Target, a GIY-YIG domain-containing protein from Eubacteriales: MGYWVYLARCGNNTIYTGATTDLLRRVKEHNSGTSRGKGAKYTASHLPVTLAQAWKVGSWSEALRLEHAIKRCLRMEKDQLIMQPERIYKLAERRNLSFSVLEVSQDLINLTD

Starting design, a 94-residue minibinder: SLLAILEYLASSEISEEDMARIMAFFQRLLEDAARATEDLDLKARAEELLNVIRAYKEDKNPAIKRILAEILASKMEDDPEFFRFLENFYRRSQ

Predicted starting complex, target first:
């Protein structure tokens, strides 16, 4: 069981922040236009949605907290997290967030297949 | 008002007892609103918030519970269309 927080690039070059238990399924949902809930209309209006970066955490509570922290970042900070994903550790430290698991995804290429 | 309740939930002054009461209130409101609407997007938006409440109820650490309550408030503030739907539903049920 995996809990993921991700950044995805939309077709209009904006960054979508999300959390999920299945990265591949969620990205396919965004691109199919059948995604529902908060933000679904936004991503469906700005296809394609491509996975830009992801982090693994140990629980849904941890995913919600990390997602919230990333969503509050400025665009420049989100760009830096995409390019240098280990910056997530400094973000967690700045926000006083502790996690049982906080891992940079080393297999992001496999998730984009 | 529902806005006043939400603002208190987000405040640093809320007691653990009041936090639990407000989270239970929102759980019931969201469940009832989701059941009442035929709009699948509104049902999904309600379920997203109910998942935050579920995480709140499952966690035993008071500091983490406070963060999850703040996240619920923040998610409602970030979705004013859905919050307006909840306000209208709440008003009609009074």
């Amino acid at each position: 069981m995996g809990y993921w927080v991700y950044l995805a690039r939309c077709g209009n070059n904006t960054i979508y922040t999300g959390a999920t238990t299945d990265l591949l399924r969620r990205v396919k949902e965004h691109n199919s236009g059948t995604s529902r809930g908060k933000g679904a209309k936004y991503t469906a209006s700005h296809l394609p949605v491509t996975l830009a970066q992801a982090w693994k955490v140990g629980s849904w509570s941890e995913a919600l907290r990390l997602e919230h922290a990333i969503k509050r970042c400025l665009r420049m900070e989100k760009d830096q997290l995409i390019m240098q994903p280990e910056r997530i550790y400094k973000l967690a430290e700045r926000r006083n967030l502790s996690f049982s698991v906080l891992e940079v995804s080393q297999d992001l290429i496999n998730l984009t297949d | 008002s529902l806005l006043a309740i939400l603002e208190y939930l987000a405040s640093s002054e809320i007691s653990e007892e009041d936090m639990a009461r407000i989270m239970a209130f929102f759980q019931r409101l969201l469940e009832d609103a989701a059941r009442a609407t035929e709009d699948l997007d509104l049902k999904a938006r309600a379920e997203e918030l109910l998942n935050v409440i579920r995480a709140y109820k499952e966690d035993k650490n008071p500091a983490i519970k406070r963060i999850l309550a703040e996240i619920l408030a923040s998610k409602m503030e970030d979705d004013p269309e859905f919050f307006r739907f909840l306000e209208n539903f709440y008003r009609r049920s009074q």

The site combines the target's R36, G37 and K38, where a loop enters a helix, with a largely basic helical face running from L64 to R72. The binder meets it mainly through helices 3 and 4. All structures and binding outcomes here are computational estimates, and none has been measured. Each round makes replacements in the parent sequence, the best binder design so far, and is compared with it.

What follows from L to E at position 40 with D to Y at position 78? The variant ranks far worse. In the parent sequence, L40 rests against target R36, while D78 pairs with target R72 and hydrogen-bonds through its backbone to target K38. Tyrosine cannot keep that charge pair, but the variant has no reliable pose, and neither replacement can be singled out.

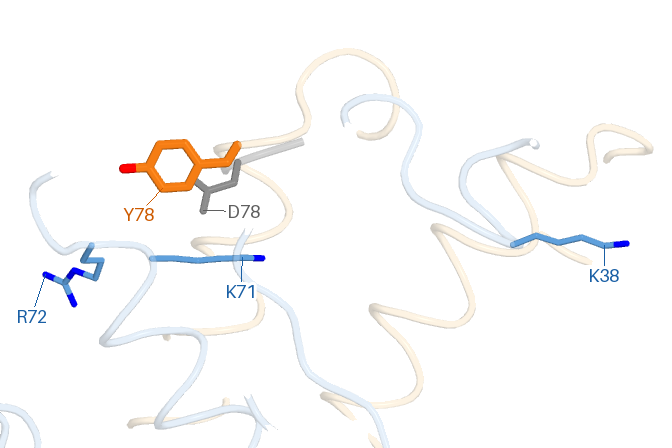
D to Y at position 78, with the old side chain gray, the new one orange, and target K38, K71 and R72 blue. These views use one predicted model apiece and draw its polar contacts as dashes; the text goes by what most predictions agree on, which may be fewer bonds.

How does L to K at position 40 fare alongside E to N at position 48? The modelled interaction gets weaker. On helix 3, K40 only grazes target R36, and N48 loses the glutamate's contact with target G37 and its hydrogen bond to the target's K38 backbone. Extra net positive charge may also suit this basic patch poorly.

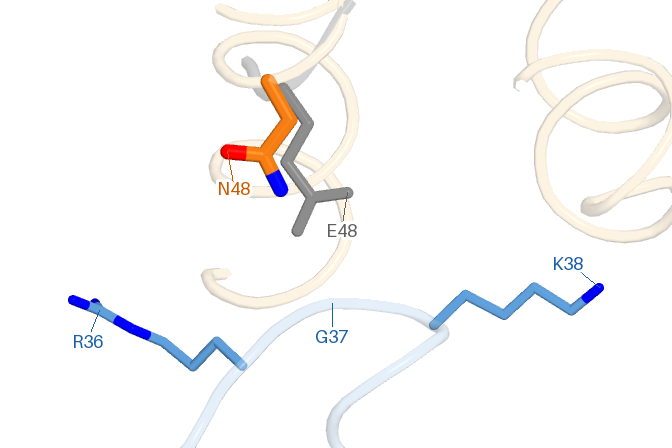
E to N at position 48, beside target R36, G37 and K38.

What about L to F at position 40 with I to S at position 67? The calculation disfavors the pair. Serine is probably too small and polar to cover target R65 as I67 does, and phenylalanine may fit differently against target R36, though the binder's placement is uncertain.

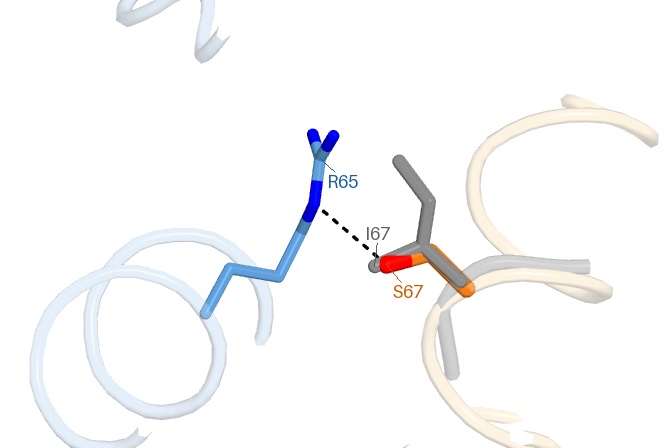
I to S at position 67, beside target R65.

Does E to M at position 7 matter? The ranking is essentially unchanged, and the parent sequence stays. Neither side chain at this helix 1 position keeps contact with the target.

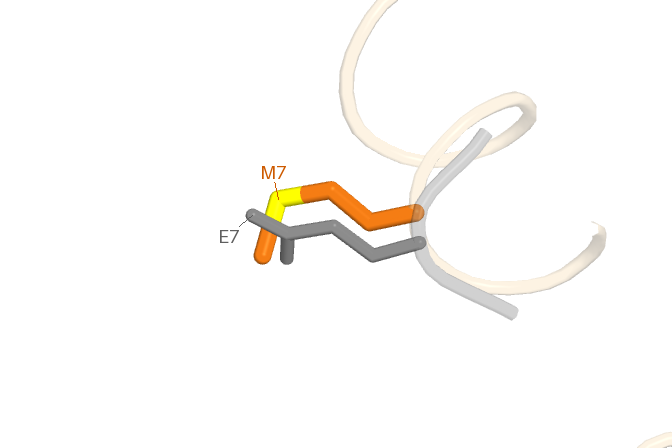
E to M at position 7, with no target residue near enough to draw.

What does I to N at position 71 do? The modelled interface deteriorates sharply. I71, on helix 4, lies against target R65 and H68. The variant cannot be placed reliably, which suggests that a polar amide is a poor substitute for this nonpolar packing.

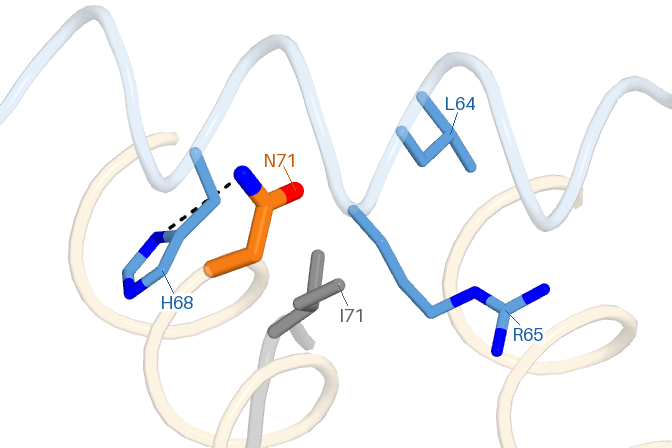
I to N at position 71, with target L64, R65 and H68.

How do I to P at position 64 and I to V at position 71 fare together? The variant is expected to be a much weaker binder. Both isoleucines touch target R65, and no dependable pose emerges without them. Proline may distort helix 4, while valine offers less packing surface.

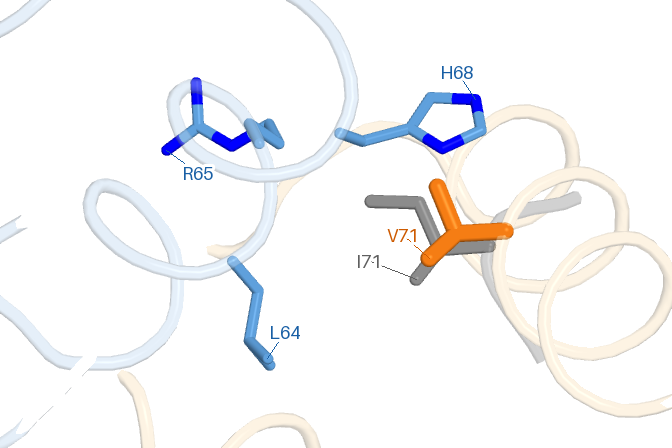
I to V at position 71, overlaid on the parent's pose with target L64, R65 and H68.

What happens with R to V at position 45 and I to L at position 67? The design ranks far worse. In the parent sequence, R45 leans on target G37 and K38, and I67 on target R65. Valine's low helix propensity or leucine's different branching could matter, but the predicted complex is too uncertain to say.

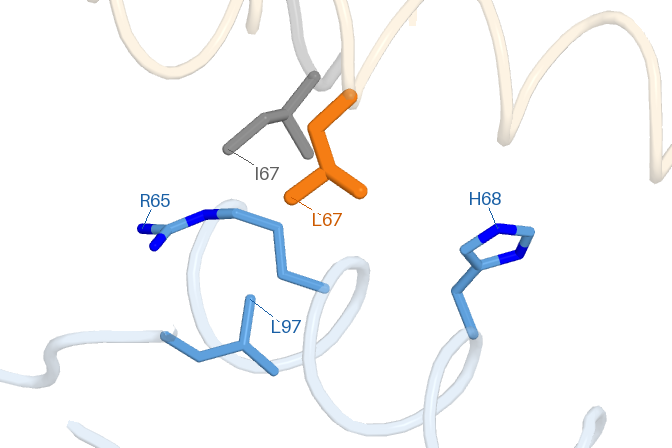
I to L at position 67, overlaid on the parent's pose with target R65, H68 and L97.

And I to D at position 71 with D to S at position 79? This is strongly disfavored by the calculation, with no trustworthy pose. The replacements alter both the packing against target R65 and H68 and a binder loop contact with target K38. Despite its basic neighbors, position 71 probably needs hydrocarbon more than negative charge.

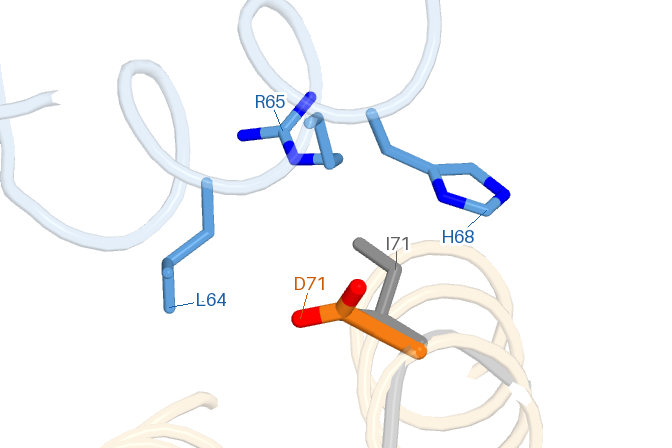
I to D at position 71, overlaid on the parent's pose with target L64, R65 and H68.

What is the effect of K to Y at position 75? The modelled interaction gets much weaker. Binder K75 forms a salt bridge with target E67, although it sits near the like charge of target K71. The variant's placement is unclear, but losing the bridge plausibly outweighs any relief from repulsion.

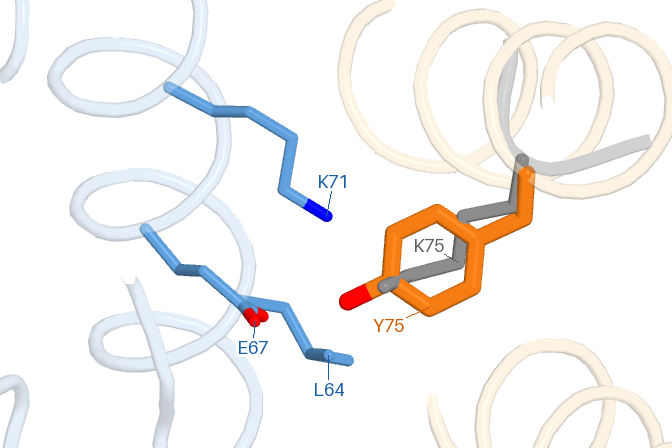
K to Y at position 75, overlaid on the parent's pose with target L64, E67 and K71.

How does R to S at position 45 turn out? The modelled interface improves, and this becomes the parent sequence. Serine only brushes target G37 and K38, where arginine rested, but binder D41 now touches target K41 and binder E81 forms a salt bridge with it. Removing a bulky positive group may let this basic region settle against the binder's acids.

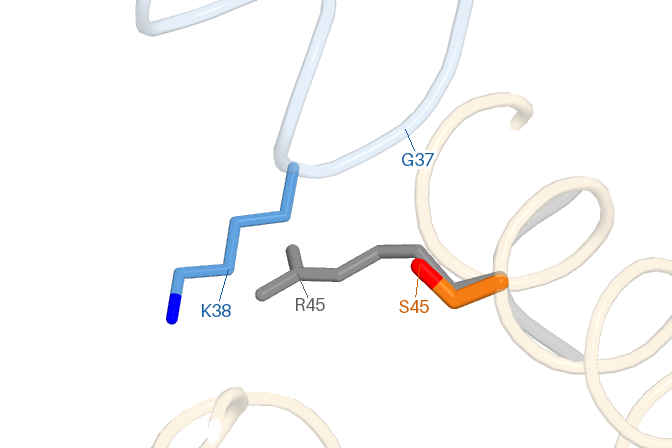
R to S at position 45, beside target G37 and K38.

What comes of I to L at position 64? It ranks far worse. Leucine lies against target R65 just as isoleucine does, and binder D59 gains a hydrogen bond to target S61, so the contacts do not explain the drop.

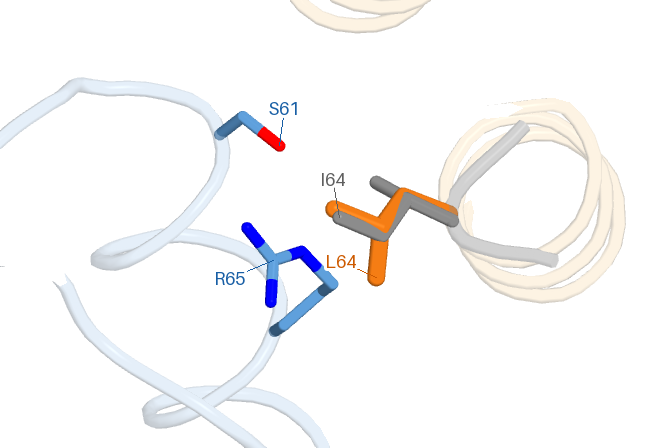
I to L at position 64, with target S61 and R65.

How does I to V at position 71 do alone? The variant is expected to be a weaker binder. In the current parent sequence, I71 spans target L64, R65 and H68, whereas valine reaches only H68. Binder L68 picks up contact with target R65, apparently too little to compensate.

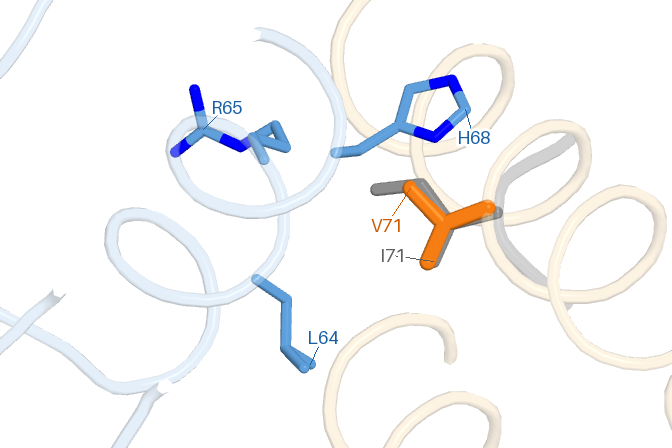
I to V at position 71, with target L64, R65 and H68.

What if L to E at position 40 accompanies K to R at position 75? The modelled interface deteriorates. Arginine keeps both the bridge to target E67 and the nearness to target K71, but E40 scarcely reaches target R36. Binder I71 also loses target L64, while binder D59 gains a hydrogen bond to target S61. Lost packing is a plausible cause.

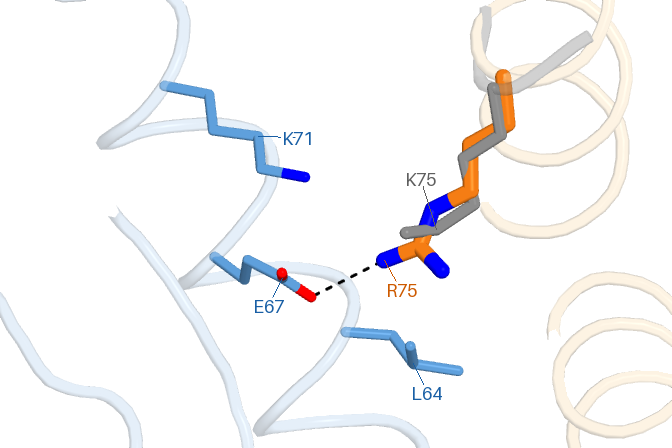
K to R at position 75, with target L64, E67 and K71.

Where do L to M at position 68 and I to L at position 71 leave the design? It ranks far worse and has no well-defined pose. Both original side chains touch target L64, with I71 also covering target R65 and H68. Since both replacements are nonpolar, shape seems to matter at one or both positions.

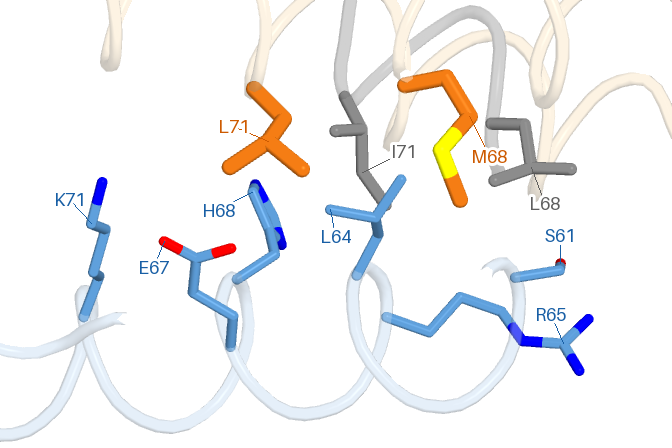
L to M at position 68 and I to L at position 71, with target S61, L64, R65, E67, H68 and K71.

What about L to E at position 40 with P to E at position 80? The modelled interaction gets much weaker. E40 no longer holds target R36, binder D41 loses a hydrogen bond to the target's G37 backbone, and binder I71 leaves target L64. Position 80, in helix 5, has no lasting target contact before or after, so any effect there is probably indirect.

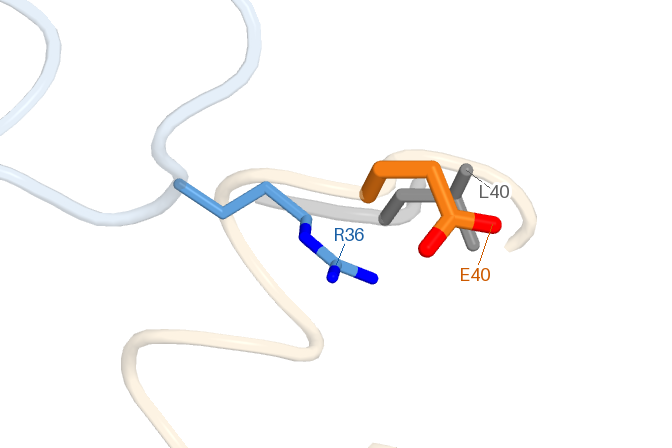
L to E at position 40, beside target R36.

How does the design respond to D to L at both positions 41 and 59? The calculation strongly disfavors it. Binder D41 hydrogen-bonds to the target's G37 backbone and touches target K41, while loop residue D59 just skims target S61. Leucine offers neither charge nor side-chain hydrogen bonds, which may be why no reliable pose is found.

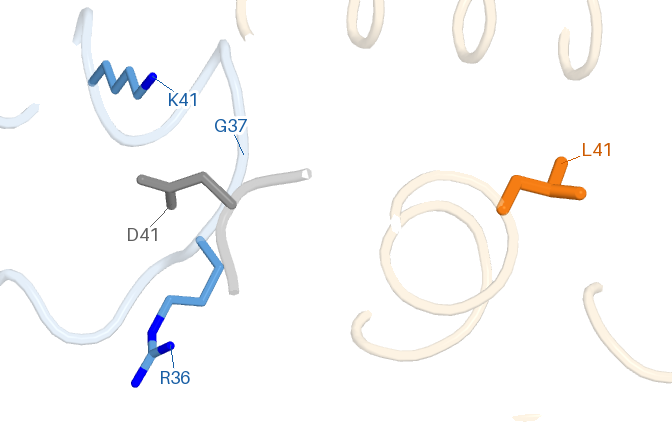
D to L at position 41, overlaid on the parent's pose with target R36, G37 and K41.

What follows from N to T at position 51 with I to N at position 64? The variant is expected to be a much stronger binder and becomes the parent sequence. Where N51 only grazes target W60 and L64, T51 rests against W60 and hydrogen-bonds to it. Binder N64 keeps the contact with target R65 and adds a hydrogen bond. Binder D59 also bridges to target R65 and hydrogen-bonds to target S61. This polar network probably explains the gain, though neither replacement is tested alone.

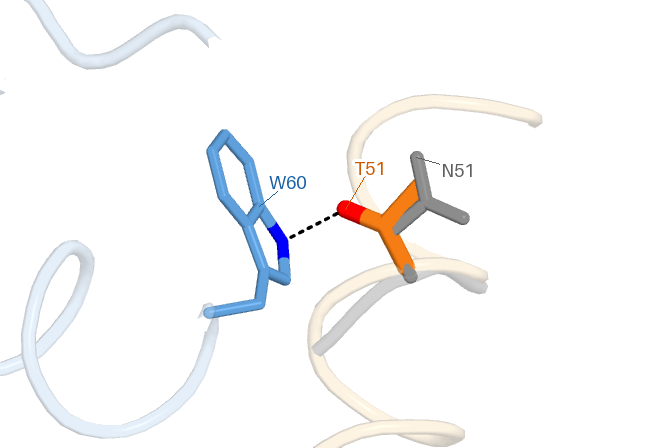
N to T at position 51, beside target W60.

The best design overall carries R to S at position 45, N to T at position 51 and I to N at position 64. It ranks far better than the start, and its interface is predicted with confidence.

Its sequence: SLLAILEYLASSEISEEDMARIMAFFQRLLEDAARATEDLDLKASAEELLTVIRAYKEDKNPANKRILAEILASKMEDDPEFFRFLENFYRRSQ

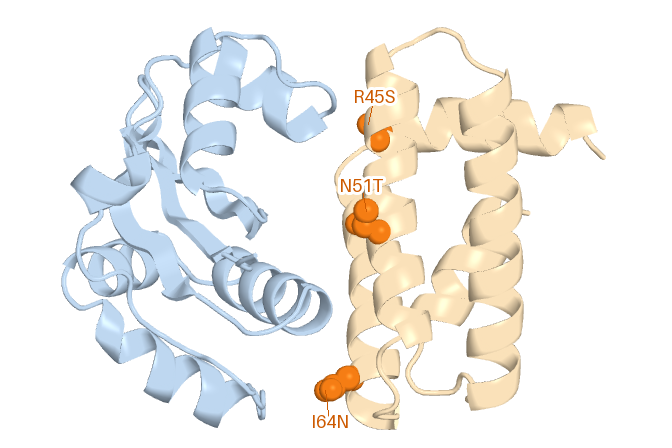
The whole final complex, with the target pale blue, the binder pale orange and the side chains that differ from the start as orange spheres.

For this target, the predictions favor a closely fitted nonpolar center: binder V52, I67, L68 and I71 against target L64, R65 and H68. Isoleucine is preferred at position 71 over valine or asparagine. Leucine appears to suit position 40, beside target R36, although it is only ever replaced in combination.

Around that center, they favor acidic and hydrogen-bonding partners: D41 and E81 for target K41, D78 and D79 for target K38, D59 and N64 for target R65, S74 for target R72, and T51 for target W60. Position 75 appears to need a positive charge facing target E67, while position 45 does better with a small serine than with arginine. The calculations argue against shrinking, reshaping or adding polarity to the center, placing leucine or probably proline at position 64, and trading interface charges for bulky uncharged side chains.